Mutational analysis of a minibinder against a type I restriction modification specificity protein

Target, a bacterial type I restriction modification DNA specificity domain-containing protein: MPKSWVWVKLGEVCEIFTGNSINADKKEKEFTGHKEGLNYIGTKDINTDRQIMYENGIKIPYCKSNDFKIAKKYSTLLCLEGGSAGKKIGFLEENVCFGNKLCCFESSFCNAKFLYFYLQNPNFLQEFNLNLVGIIGGVGKDKIKDFLIPLPPLVEQVFIVKTLDSLFALAKGLRVE

Starting minibinder, 69 residues: QLLSRPELIDAVGRLPRFFYETYFEIARRAGDDDLIDFFLSFLRLVRRSGGRFNDDDDDLDDLFRRFRR

A model of the two together, with the target as the first chain:
């Protein structure tokens, strides 16, 4: 680890919380068909290419949004349980409500996009996998808050993010996508 | 604000092992061998351009070897 990097608990640099479950009957009766409100993101709405499909699900009417946890724009959603645990991830471009199998990492004392990339680093994944519990597999949010992560100075975080973004953009541009 | 190709050549050699590990893991999980091949070719370009890597060359060579054919 570079000398300028320091070990911190993940929960000391971001807010970490899971969303709300909605049973299928209530979802159909109360939340289906609304044209306005916060998009509700479940694990099915995050694909394997780290994209969040905001319009695939239901909307939570604004008048009911106080009953739901809200993940803010520029937070990361990571799946914590089931077959996609530690695998499905997305970076938010708007405020959303979200499901209880997803965990929101809302940056407080670190660069938001650096956090998004750190949660895809093999050292994080190794620690995550060492802490899998239960038959269906998962890691509790309280355990993840205690993970020690190596945090560079903010300027270096920004530089790493800019360089990763630039490399992925260059690679994708060669495919005319 | 993205870096140009000359800026990338300068930047990539100065980054810690964390950077290379993260790129390769994202590419591996996507199942995207073209992303892996692109980055390996780019690293060869960085070396030919006289770029210097901050990390020990032996440590980086071991990492890169895992993704080479």
């Amino acid at each position: 680890m570079p000398k300028s990097w320091v070990w911190v608990k993940l929960g000391e640099v971001c807010e970490i919380f899971t969303g709300n479950s909605i049973n299928a009957d209530k979802k159909e009766k109360e939340f289906t068909g609304h044209k306005e409100g916060l998009n509700y993101i479940g694990t099915k709405d995050i694909n394997t290419d780290r994209q969040i499909m905001y319009e695939n699900g239901i909307k939570i009417p604004y008048c009911k949004s106080n009953d739901f946890k809200i993940a803010k724009k520029y937070s990361t959603l990571l799946c914590l349980e089931g077959g996609s645990a530690g695998k499905k991830i997305g970076f938010l471009e708007e405020n959303v409500c979200f499901g209880n199998k997803l965990c929101c990492f809302e940056s407080s004392f670190c660069n938001a996009k650096f956090l998004y990339f750190y949660l895809q680093n093999p050292n994080f994944l190794q620690e995550f996998n060492l802490n899998l519990v239960g038959i269906i597999g998962g890691v509790g949010k309280d355990k993840i808050k205690d993970f020690l992560i190596p945090l560079p100075p903010l300027v270096e975080q920004v530089f790493i993010v800019k360089t990763l973004d630039s490399l992925f953009a260059l690679a994708k541009g060669l495919r005319v996508e | 604000q993205l870096l140009s190709r000359p800026e990338l050549i300068d930047a990539v050699g100065r980054l810690p092992r964390f950077f290379y590990e993260t790129y390769f893991e994202i590419a591996r999980r996507a199942g995207d061998d073209d992303l892996i091949d692109f980055f390996l070719s780019f690293l060869r370009l960085v070396r030919r351009s006289g770029g210097r890597f901050n990390d020990d060359d032996d440590d980086l060579d071991d990492l890169f070897r895992r993704f080479r054919r």

The site centred on a target helix presenting F159, I160, T163, L164, L167, F168 and L170, beside a second patch running from F114 to L125. The binder covered it with its first three helices and adjoining loops. All structures and binding effects were computed rather than measured. Each step was compared with the baseline, the best design up to that point.

Step 1 introduced L15Y/I26M/D34W. Binder L15 had touched target F159, I160 and T163, I26 had sat among target R50, F117, Q120 and F168, and D34 had no steady partner. With these mutations introduced, predicted affinity fell. Y15 hydrogen-bonded to target E156, M26 kept the same neighbours, and W34 reached target A171, L174 and R175. The added contacts may not have offset a poorer fit at 15 or 26.

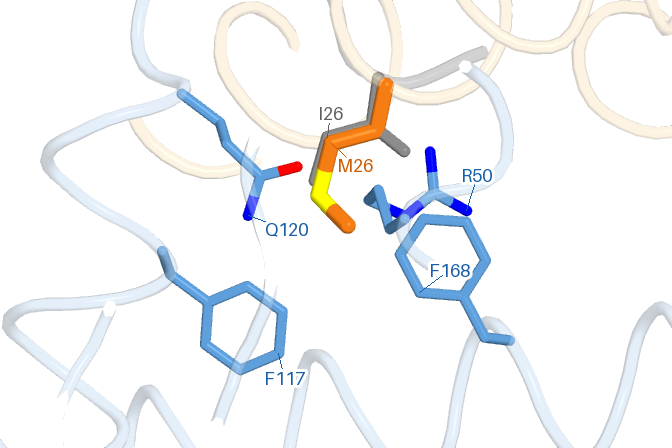
I26M among target R50, F117, Q120 and F168, with the old side chain gray, the new one orange and target residues blue. The close-ups each come from a single predicted structure, whose polar contacts are dashed; a bond that most other predictions lack is treated as absent in the text.

Step 2 made L8E/R14L in helix 1, where L8 had rested on target S166, L167 and L170, and R14 on target F159. When the pair entered the baseline, modelled binding declined sharply. Neither new residue held a steady contact. A carboxylate was probably a poor replacement for a leucine facing nonpolar side chains.

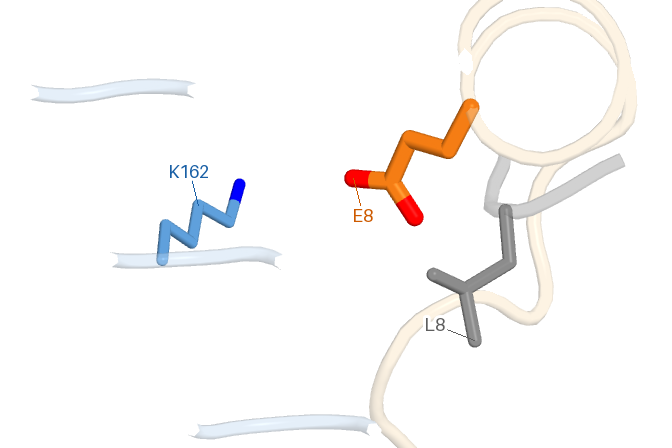
L8E near target K162, with the old binder laid onto the new pose.

Step 3 tested L2Y/A11L/L15V. Binder L2 had touched target D165 and S166, while A11 and L15 both met target F159. Computed affinity following these mutations decreased relative to the baseline. Y2 added target A169 and V176, and L11 stayed on F159, but V15 lost target I160. Valine may have been too short there, although its effect was not isolated.

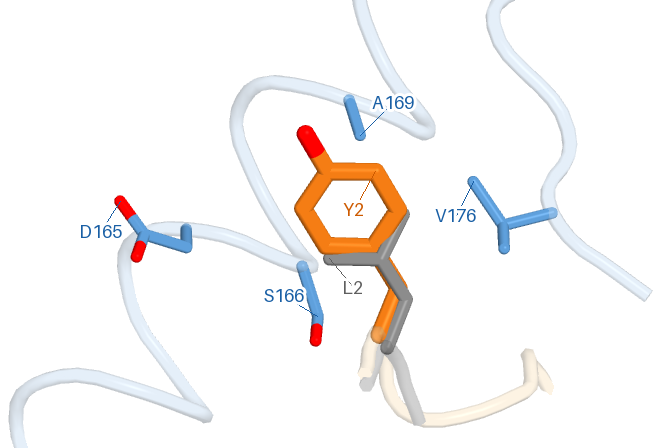
L2Y with target D165, S166, A169 and V176.

Step 4 paired L2W, at the leucine beside target D165 and S166, with F42M, at a helix 3 ring touching target L167. Predicted affinity for the target worsened. W2 left target D165 and reached A169, L174 and R175, while M42 retained L167. These contacts did not explain the decline.

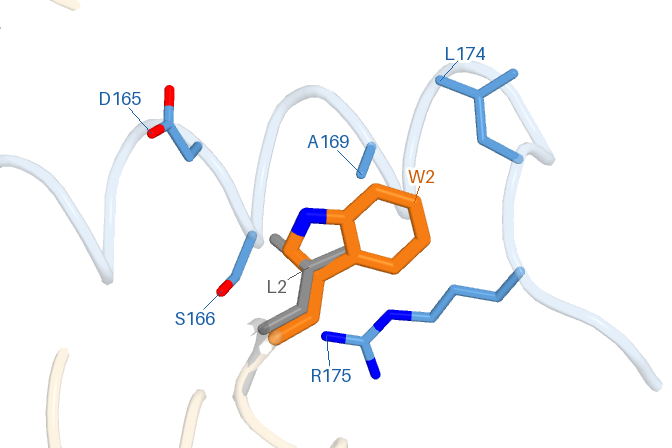
L2W with target D165, S166, A169, L174 and R175.

Step 5 introduced Q1H/L8F/R14K. Binder Q1 had grazed target K162, L8 had covered target S166, L167 and L170, and R14 had met target F159. Applied to this binder, the set was predicted to be roughly neutral, and it was not kept. H1 hydrogen-bonded to target E177, F8 shifted to target F159 and T163, and K14 had no steady partner. The contact at 14 thus seemed dispensable, pointing to L8E as the likelier problem in step 2.

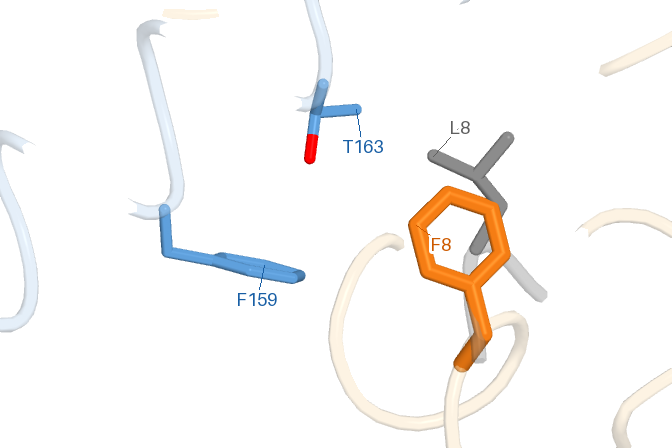
L8F with target F159 and T163, the old binder laid onto the new pose.

Step 6 made P16I/I26H. Binder P16, in the loop before helix 2, had rested on target W5, and I26 had filled the pocket by target F117 and F168. The variant was predicted to bind far less tightly than the baseline. It could not be placed reliably on the target. Losing proline may have loosened the loop, and histidine may have been too polar for the pocket.

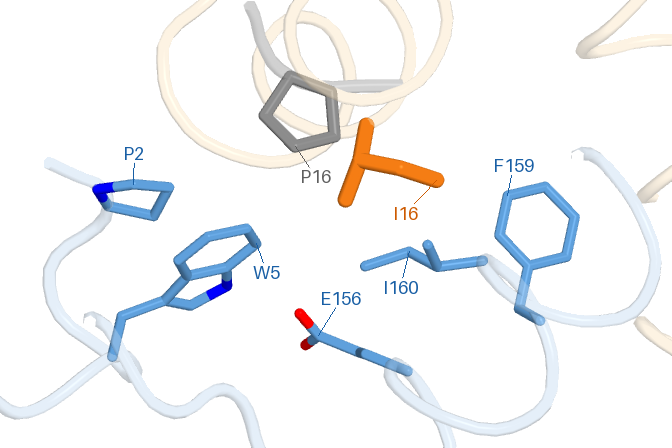
P16I with target P2, W5, E156, F159 and I160.

Step 7 tested P16L/E25P, replacing the proline on target W5 and a helix 2 glutamate lying against target P122 and L125. With both introduced, predicted affinity fell steeply. No dependable bound arrangement emerged. Proline lacks the amide hydrogen needed within a helix, so P25 may have distorted helix 2 while L16 relaxed the preceding loop.

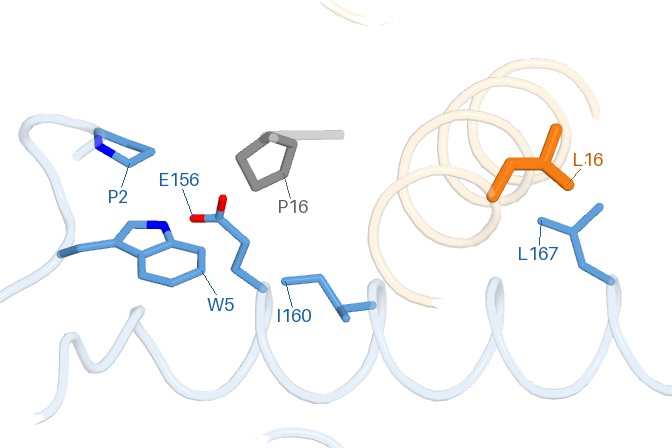
P16L laid onto the earlier design's pose, with target P2, W5, E156, I160 and L167.

Step 8 introduced Q1K/Y23R/I26S. Binder Q1 had brushed target K162, Y23 had covered target L164, L167 and F168, and I26 had also touched F168. When these entered the baseline, modelled binding declined greatly. The binding geometry was uncertain. A charged residue and a small polar one probably removed much of the nonpolar face of helix 2.

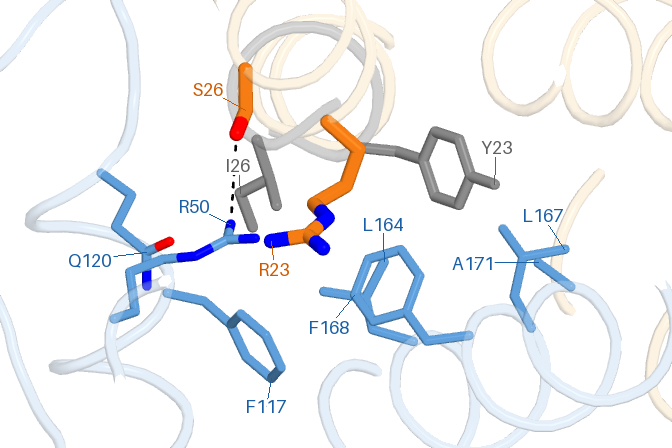
Y23R/I26S with target R50, F117, Q120, L164, L167 and F168.

Step 9 made F18I/E25F in helix 2. Binder F18 had contacted target W5, F114, Y118, N121 and I160, and E25 had met target P122 and L125. Computed affinity following F18I/E25F increased, and the variant became the baseline. I18 moved to target P122 and N123, while F25 only skimmed target Q120 and L125. Binder A11, T22 and A30 gained target T163, Q120 and D49, respectively. A smaller residue at 18 may have let the helix settle differently, but neither mutation was tested alone.

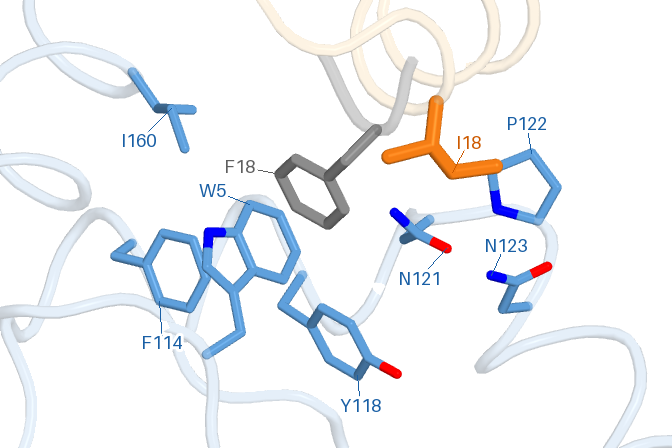
F18I with target W5, F114, Y118, N121, P122, N123 and I160.

Step 10 tested L15S/F38H. Binder L15 had touched target I160 and T163, and F38 in helix 3 had covered target L170, A171 and L174. Predicted affinity worsened markedly. S15 made only glancing contact, H38 lost target L174, and binder F19 lost target F114 and I160. Both mutations put polar groups against a largely nonpolar surface, a likely cause.

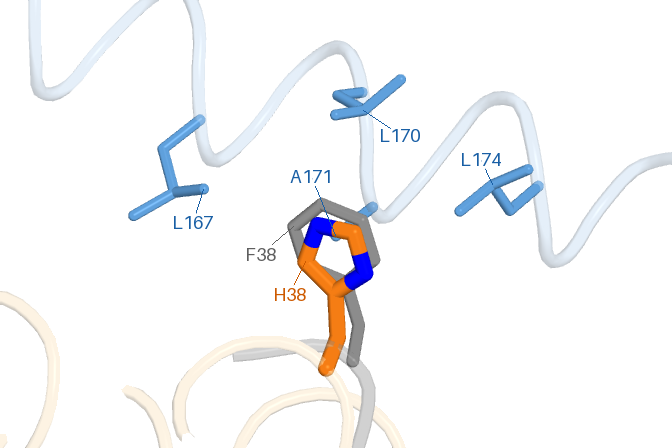
F38H with target L167, L170, A171 and L174.

Step 11 introduced Q1E/L15S, changing the glutamine near target K162 and the leucine on target I160 and T163. The pair was predicted to be strongly detrimental to binding. The complex could not be modelled with confidence. A second large loss involving L15S suggested that serine was too small or polar there.

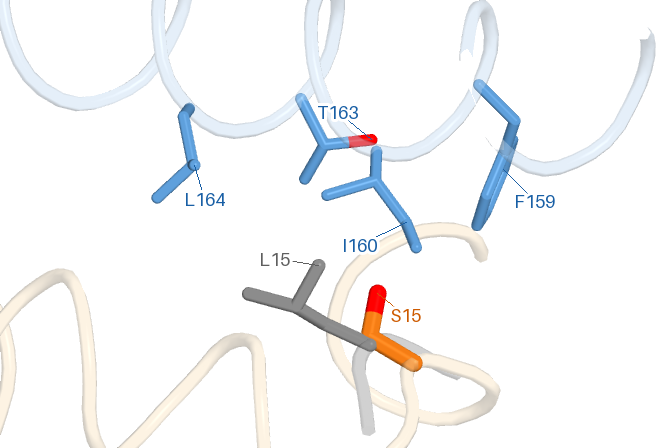
L15S with target F159, I160, T163 and L164.

Step 12 made A11R/I26N. Binder A11 had touched target F159 and T163, and I26 had contacted target R50, F117, Q120 and F168. This variant was expected to bind much less tightly than the baseline. R11 hydrogen-bonded to target S166 and the K162 backbone, and N26 to target Q120. However, N26 lost target F117, and binder L3 lost its backbone hydrogen bond to S166. The new polar bonds apparently did not repay those losses.

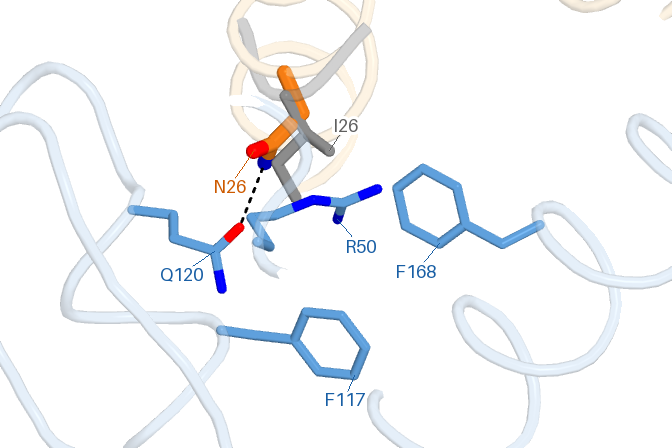
I26N with target R50, F117, Q120 and F168.

Step 13 tested P6D/F39M/D62E. Binder F39 in helix 3 had touched target L167, whereas P6 in helix 1 and D62 in helix 4 had no steady target partner. With these introduced, predicted affinity rose, and all three were carried forward. M39 kept target L167, D6 and E62 stayed off the interface, and binder L8 and I18 gained target L170 and N121, respectively. Flexible methionine may have eased packing, or the other mutations may have helped the fold; the contacts did not settle this.

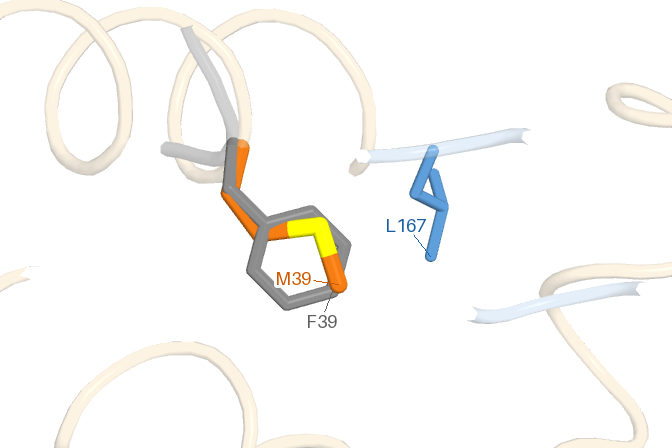
F39M beside target L167.

Step 14 introduced P16L/A30R. Binder P16 had rested on target W5 and I160, and A30 in helix 2 on target D49. When the pair entered the baseline, modelled binding declined sharply. No reliable placement was found, so there was no evidence of a salt bridge to D49. Arginine may have crowded the site, and proline loss was again a plausible cause.

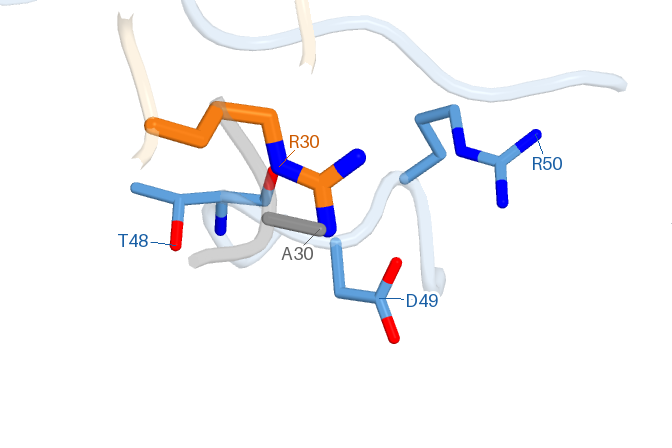
A30R laid onto the earlier design's pose, with target T48, D49 and R50.

Step 15 made L3I/F38Y. Binder L3 had lain against target K162 and S166, and F38 against target L167, L170, A171 and L174. Computed affinity following these mutations decreased greatly. I3 kept the backbone hydrogen bond to target S166 but no longer packed against it, and Y38 lost target L167. As with histidine, a more polar ring at 38 may have suited this patch poorly.

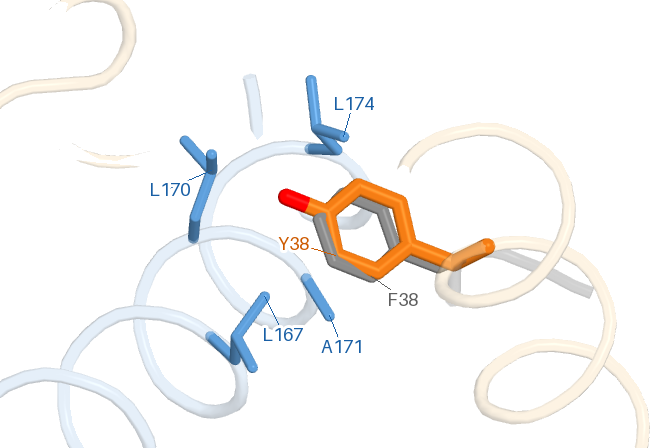
F38Y with target L167, L170, A171 and L174.

Step 16 tested T22S/F25E, which restored the original residue at 25. Binder T22 had touched target Q120 and N121, and F25 had met target P122. Predicted affinity worsened. S22 hydrogen-bonded to target N121 and the F117 backbone, E25 stayed on P122, and binder I18 shifted to target W5 and Y118. Reduced nonpolar bulk may have altered the seating of helix 2.

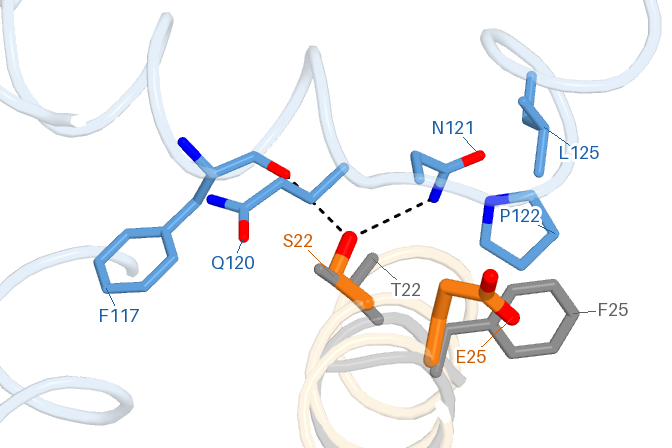
T22S/F25E with target F117, Q120, N121, P122 and L125.

Step 17 introduced L2V/V12I/D32E. Binder L2 had touched target D165, V12 had met target L167, and loop residue D32 had formed a salt bridge with target R175. The set was predicted to be highly detrimental to binding. All three contacts persisted, but E32 approached the like-charged target D49, and binder L8 lost target L170. Charge repulsion or crowding by I12 could have been responsible.

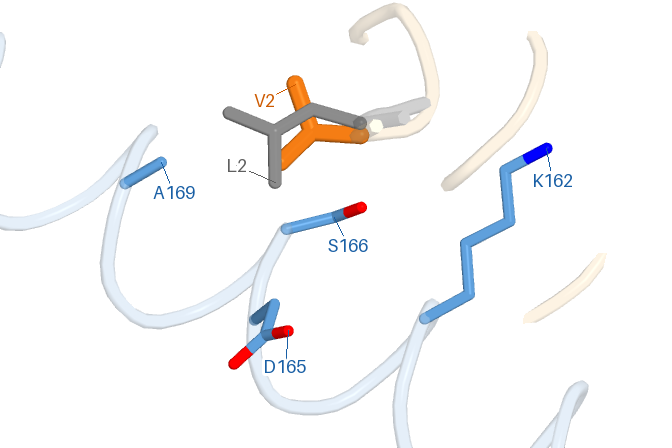
L2V with target K162, D165, S166 and A169.

Step 18 made L15Y/L35R. Binder L15 had contacted target I160 and T163, and L35 in helix 3 had lain on target F168 and K172. The variant was predicted to bind far less tightly than the baseline. Its position on the target was unresolved. Tyrosine may have been too bulky, and arginine would have brought positive charge near target K172.

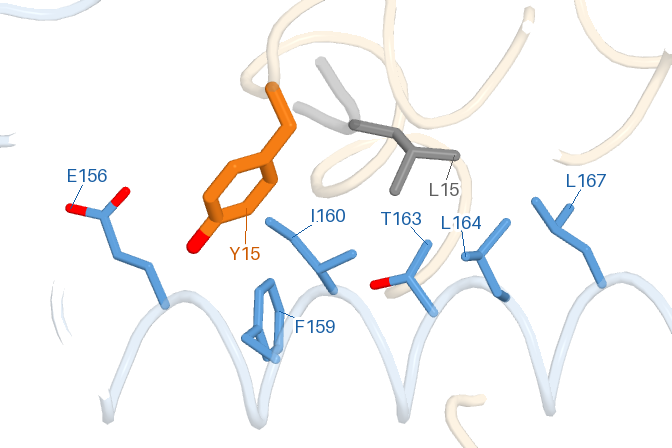
L15Y with target E156, F159, I160, T163, L164 and L167.

The best design came from step 13 and carried P6D/F18I/E25F/F39M/D62E. It was predicted to bind far better than the starting binder, with a confidently modelled interface.

Final sequence: QLLSRDELIDAVGRLPRIFYETYFFIARRAGDDDLIDFMLSFLRLVRRSGGRFNDDDDDLDELFRRFRR

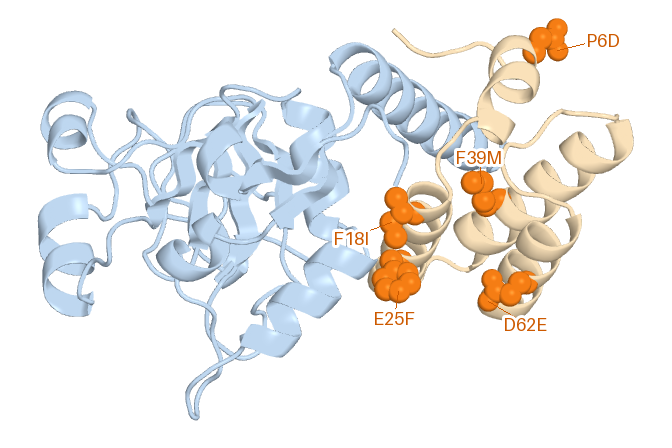
The whole final complex, with the target pale blue, the binder pale orange and side chains differing from the start as orange spheres.

Overall, the predictions favored closely fitted nonpolar side chains along the target helix. Binder L8, V12, Y23, F38, M39 and F42 surrounded target L167, while L15, P16 and F19 covered target I160, and I26 and L35 met target F168. Every variant that replaced L15, P16, I26 or F38 fared worse, suggesting a preference for medium aliphatic residues at 15 and 26, proline at 16 and a nonpolar ring at 38. Near target P122, binder I18 and F25 were favored as a pair. Polar links lay at the rim, from the binder L3 backbone to target S166, R29 to the backbone of target G86 and K87, and D32 to target R175.

The predictions disfavored charged or small polar residues on the nonpolar face, proline within helix 2, acidic groups close to target D49, and bulk added merely to reach more of the target. Because mutations always came in groups, these preferences for individual positions remain inferences.